Tuning a minibinder against Immunity protein 51

The binder covers a mixed surface on Immunity protein 51 of a polymorphic toxin system from Bacillota: aromatic and amide side chains on strands, greasy and acidic ones in loops, and part of a helix. The target sequence is MKKVKIYLDYHCFPVWIYNENGELINNDLPKELMEDKEVDNVFVEIQNFYDGLFIDNSIEFKYNGFKSDLDRQRFLKMIEEAINLIKSKLDDSYIIEQKIDI

The starting design, a helical minibinder of 69 residues, is QQFFELSDEMKSIFSELSRMAEEEGVPKEEILSIAREELSKFASEEEIDRFLAHLFRDVLGSEREERRR

Predicted starting complex, target first:
């Protein structure tokens, strides 16, 4: 089965597609969902939020983190809802895996 | 590009793969195969995946930005 991995990395779309051999083949939505604006927008919001946790300017690059634990919990909820959404639109041909450690 | 401060060897491989894709028209599947073969000699699976993600974004033409219009 192919795999959809939900994973956060700076300036990366948070959806990673692996073939049946475990090899990364894309950093995008599964092809079945590439035109689904609802799913795309939700994951773009997650990417923008995550990228916003970093300081990236001419002086430094560093992970700054969440302003509060409340913001962290709101972000985790956003991810949970996005995973539920993509699960509702994919069939059993995909394994969906979450690798979130924030 | 901001995350390619791993090693000079990775930077060199990235530049060569970029040239092969853009100047020689090497197909994406072949670029990915070469990348994995070369990086597996010294990089972890996680490092390889991070490398490939940037390759998709910067070189192999993820069509994401075009679809969001």

All structures and binding effects here are computed, not measured.

The binder's third helix lies across target Asp9, Trp16, Tyr18 and Leu24, while its fourth presents arginines to target Asp28 and Asp40. Each candidate makes one or two swaps in the template, meaning the best design so far, and is compared with it. Residues belong to the binder unless labelled as the target's.

1. The first candidate carries p.Gln2Asn, shortening a loop residue that grazes target His11. If this swap is introduced, the predicted verdict for binding is no real change. Asn2 forms a hydrogen bond to target Asp56, but a bond so near the chain's end may gain little over one to water. The starting design remains the template.

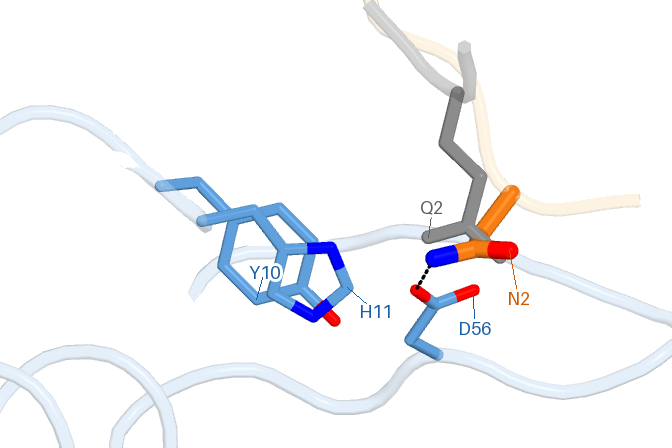
The p.Gln2Asn site, with the old side chain gray, the new one orange, and target Tyr10, His11 and Asp56 blue. Throughout, dashed lines are the polar contacts of just the one model drawn; the discussion ignores those that don't recur across predictions.

2. In p.Ala53Leu + p.Arg67Ser, the original alanine rests on target Trp16, and the arginine forms a salt bridge with target Asp28 while touching target Met34 and hydrogen-bonding to its backbone. Introduced into the binder, the pair gives a lower predicted affinity. No reliable bound arrangement emerges. Leucine may crowd the tryptophan, and serine cannot supply arginine's reach or charge, so either could be responsible.

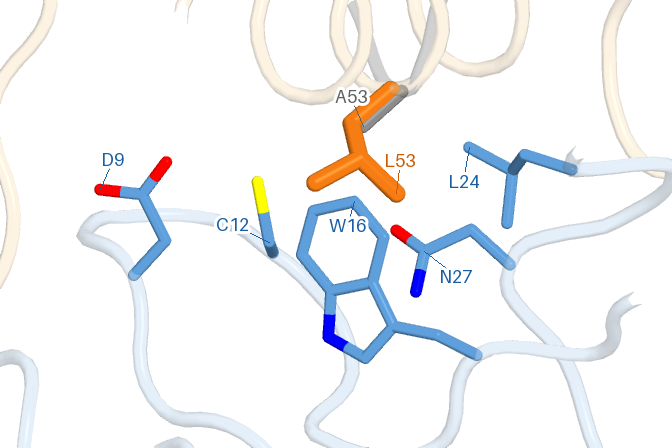
The p.Ala53Leu swap overlaid on the template's pose, with target Asp9, Cys12, Trp16, Leu24 and Asn27.

3. Next, p.Arg50Gly + p.Arg57Pro replaces two third-helix arginines, the first paired with target Asp9 and the second hydrogen-bonded to the backbone of target His11. The swaps are expected to make a looser binder than the template. Its placement is uncertain. Besides removing both side chains, glycine and proline tend to destabilize helices, which may add to the cost.

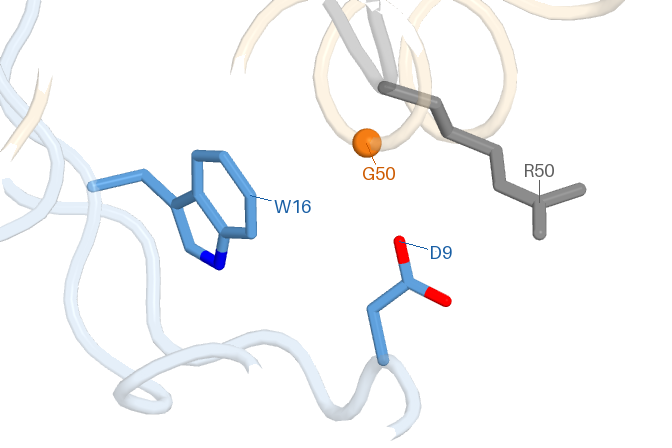
The p.Arg50Gly site with target Asp9 and Trp16.

4. The pair p.Leu52Pro + p.Arg57Gln changes the leucine lying against target Leu24 and the arginine bonded to target His11. With these swaps, the modelled binder holds the target far less tightly, and its contacts cannot be assigned with confidence. Proline, which lacks a backbone hydrogen-bond donor, plausibly disrupts the third helix, though the glutamine may contribute.

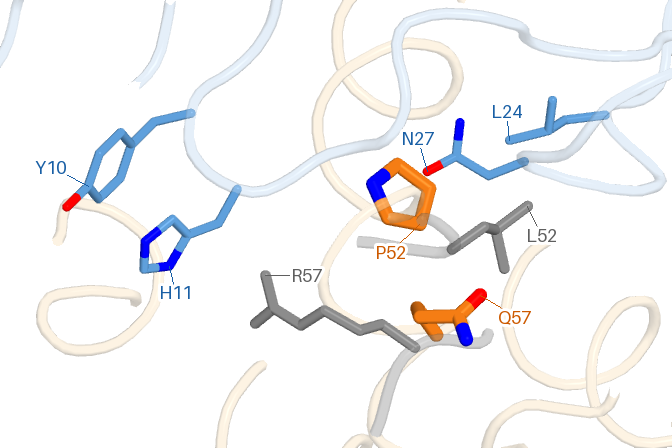
The p.Leu52Pro + p.Arg57Gln swaps overlaid on the template's pose, with target Tyr10, His11, Leu24 and Asn27.

5. The swap p.Phe56Leu replaces a third-helix ring that spans target Leu24, Ile25 and Asn26. If it is introduced, the predicted verdict is improvement. Leu56 keeps close contact only with target Asn26, so the contacts alone do not explain the gain; leucine may fit more easily or favor the helix. This candidate becomes the template.

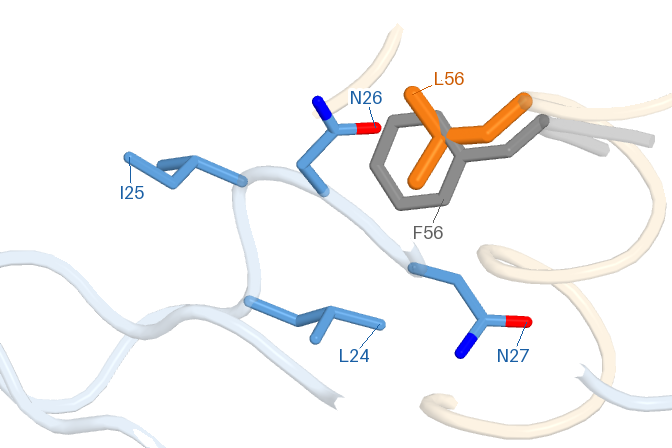
The p.Phe56Leu site with target Leu24, Ile25, Asn26 and Asn27.

6. The charge reversal p.Arg50Glu alters the arginine that lies against target Asp9 in a salt bridge. Introduced alone, it compromises the computed affinity. Glu50 finds no steady partner, and other contacts shift, with Arg57 losing its bond to target His11. The likely cause is the loss of a positive charge facing an acid.

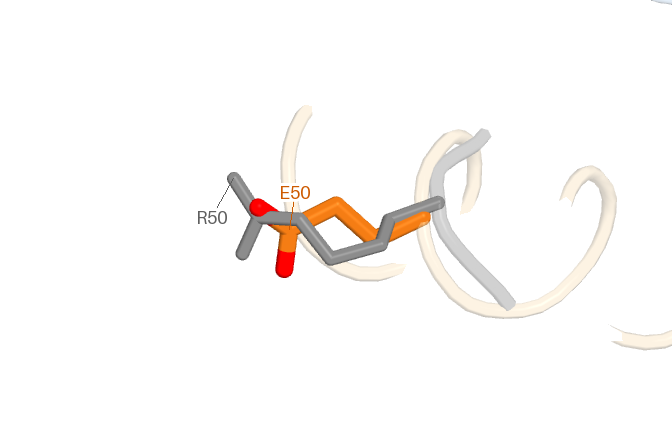
The p.Arg50Glu site, with the template overlaid on the candidate's pose and no target residue close enough to draw.

7. In p.Gln1Tyr + p.Leu52Tyr, the glutamine has no lasting target contact and the leucine meets target Leu24. The prediction is a much looser binder than the template, with no dependable pose. Since position 52 sits in the interface, crowding by its new ring is the likelier explanation, although the swaps are not tested separately.

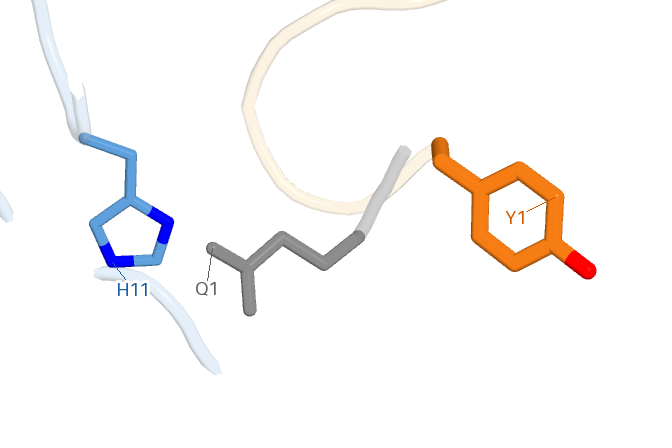
The p.Gln1Tyr swap overlaid on the template's pose, with target His11.

8. The pair p.Glu5Val + p.Glu46Phe removes a loop acid with no steady partner and a third-helix acid hydrogen-bonded to target Tyr7. With both swaps, the binder is predicted to hold about as tightly. Neither new residue engages the target, suggesting that this hydrogen bond is dispensable. The template stays.

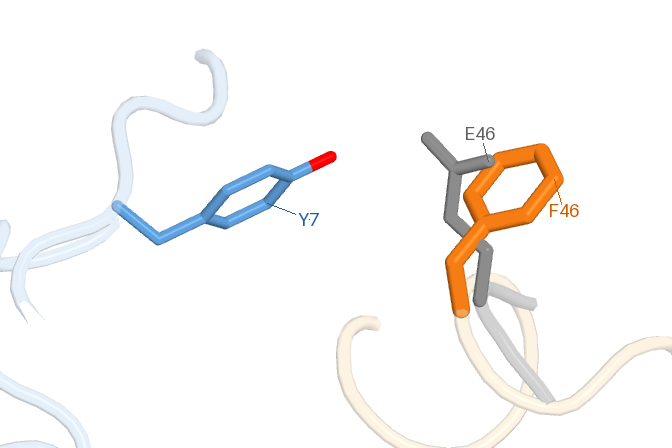
The p.Glu46Phe site with target Tyr7.

9. In p.Leu32Tyr + p.Arg67Trp, the second-helix leucine brushes target Leu24 and Ile25, while the arginine holds target Asp28 and Met34. If both are introduced, the computed verdict is impairment. Tyr32 only skims target Leu24, Trp67 only skims target Glu35 and Lys37, and Arg36, Leu52 and Leu56 lose contacts. The missing salt bridge may matter, as may displacement by either ring.

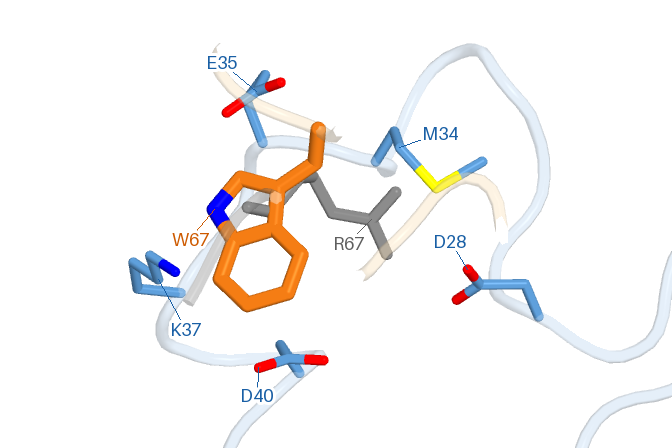
The p.Arg67Trp site with target Asp28, Met34, Glu35, Lys37 and Asp40.

10. The swap p.Arg69Ala trims the terminal residue, which has no stable hold on the target. Introduced into the binder, it roughly conserves predicted affinity and is not kept. Ala69 is equally unengaged, suggesting that an arginine without a partner adds little here.

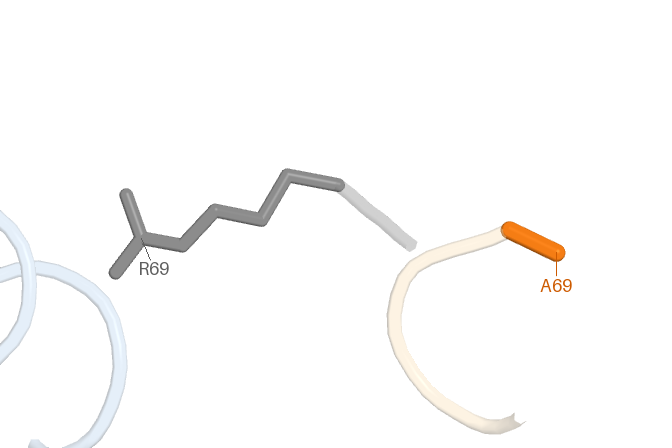
The p.Arg69Ala site, with the template overlaid on the candidate's pose and no target residue in drawing range.

11. In p.Lys28Arg + p.Arg69Gln, the second-helix lysine lightly touches target Ile25 and Asn26, and the terminal arginine is free. The expected binding is neither tighter nor looser, so the template stands. Arg28 hydrogen-bonds to target Asn26 and the backbone of target Ile25, while Gln69 stays free. Immobilizing a long side chain and stripping its water may cancel the benefit.

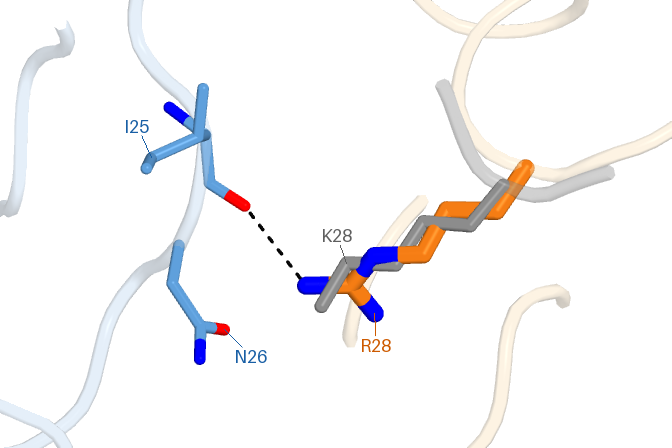
The p.Lys28Arg site with target Ile25 and Asn26.

12. The pair p.Ser15Glu + p.Leu52Ser changes an unengaged first-helix serine and the leucine against target Leu24. With them, the modelled binder holds about as tightly, and neither is kept. Glu15 finds no partner, and Ser52 just reaches target Leu24. Position 52 thus seems to tolerate a small residue better than a ring or a helix breaker.

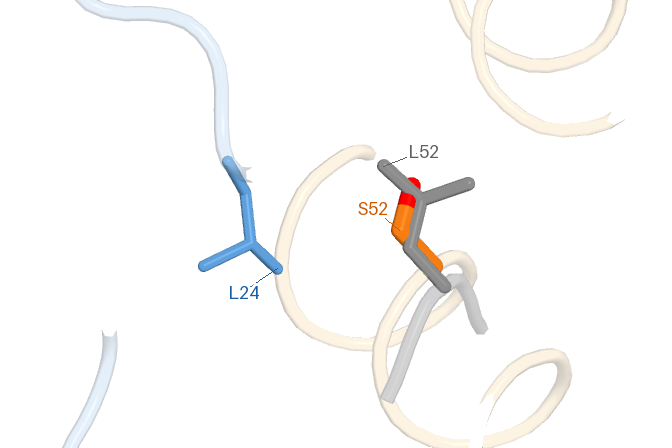
The p.Leu52Ser site with target Leu24.

13. In p.Ser62Asn + p.Glu66Leu, both original residues sit in the fourth helix without steady target contacts. If these swaps are introduced, the predicted verdict is improvement. Neither new residue engages the target, so contacts offer no explanation. Removing an acid near an acidic surface, or steadying the helix, might help. This candidate becomes the template.

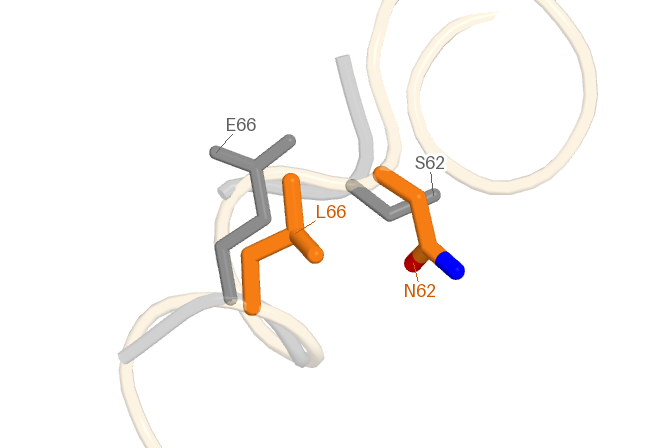
The p.Ser62Asn + p.Glu66Leu sites, with no target residue near enough to draw.

14. The swap p.Arg50Gln puts a neutral amide in place of the arginine paired with target Asp9. Introduced into the binder, it lowers the computed affinity. Gln50 makes no lasting contact, and among other shifts Glu46 loses its bond to target Tyr7. Together with the glutamate result, this suggests that polarity cannot substitute for the salt bridge.

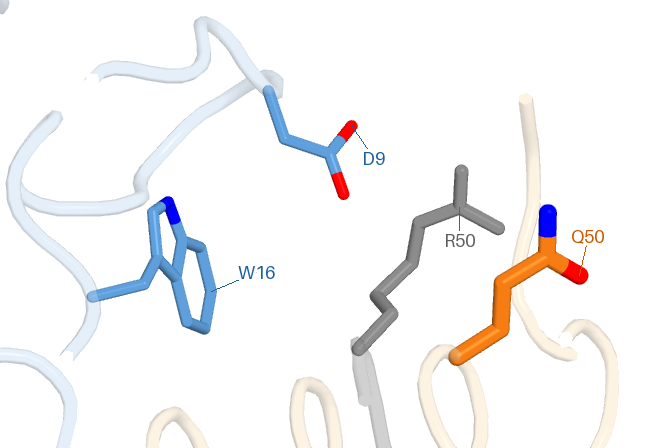
The p.Arg50Gln site with target Asp9 and Trp16.

15. In p.Glu45Asp + p.Arg57Val, both on the third helix, the glutamate has no steady partner and the arginine bonds to the backbone of target His11. The pair is predicted to make a tighter binder and is carried forward. Asp45 remains unengaged, while Val57 settles against target Asn27. His54 gains contact with target Cys12 and Leu56 with target Leu24, though Asp49 and Ala53 give up contacts. A compact valine may let the helix reseat, but the credit belongs to the pair.

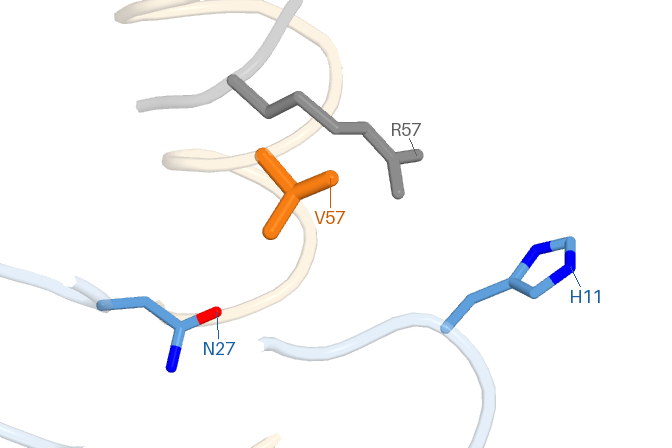
The p.Arg57Val site with target His11 and Asn27.

16. In p.Asp49Leu + p.Arg68Glu, the aspartate touches and hydrogen-bonds to target Tyr18. The arginine forms a salt bridge with target Asp40, bonds to target Asn41 and leans on target Val44. With these swaps, predicted binding is far weaker. Leu49 only grazes target Tyr18 and Leu24, Glu68 brings a negative charge beside target Asp40, and Leu52 and His54 lose contacts. Repulsion and lost polar bonds probably both contribute.

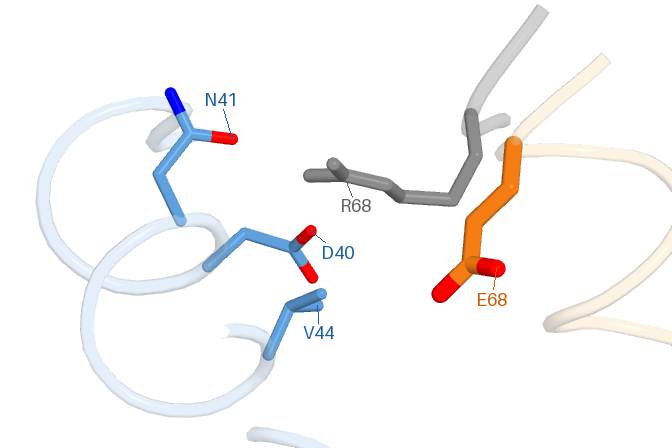
The p.Arg68Glu site with target Asp40, Asn41 and Val44.

The best design is candidate 15, carrying p.Glu45Asp + p.Phe56Leu + p.Arg57Val + p.Ser62Asn + p.Glu66Leu. It is predicted to bind far better than the start, with a confidently modelled interface. Its sequence is QQFFELSDEMKSIFSELSRMAEEEGVPKEEILSIAREELSKFASDEEIDRFLAHLLVDVLGNERELRRR

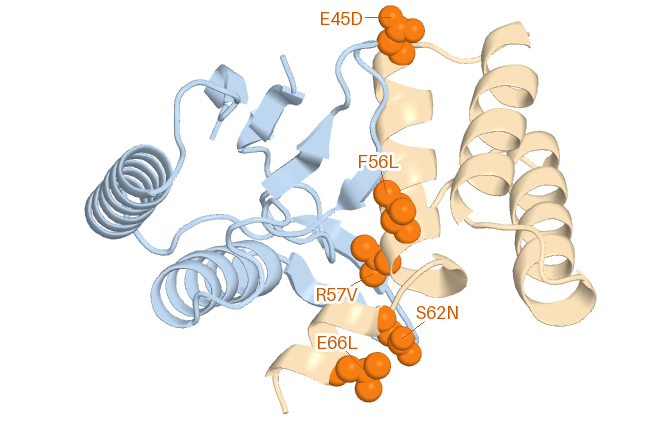
The final complex, with the target pale blue, the binder pale orange and the changed side chains as orange spheres.

Against this target, the predictions favor arginines that face acids: Arg50 at target Asp9, Arg67 at target Asp28, Arg68 at target Asp40, and Arg64 reaching both of the latter two. The evidence is clearest for Arg50, since Arg67 and Arg68 change only alongside other residues and Arg64 is never varied.

Along the third helix, they favor modest side chains: leucine over phenylalanine at 56 and, judging from paired swaps, Val57 at target Asn27, Ala53 at target Trp16 and a hydrogen-bonding Asp49 at target Tyr18. Position 52 accepts leucine or serine, and extra peripheral hydrogen bonds bring no clear predicted gain. The predictions argue against prolines in this helix, added bulk at 52 or 53, and neutral or acidic replacements for the salt-bridging arginines.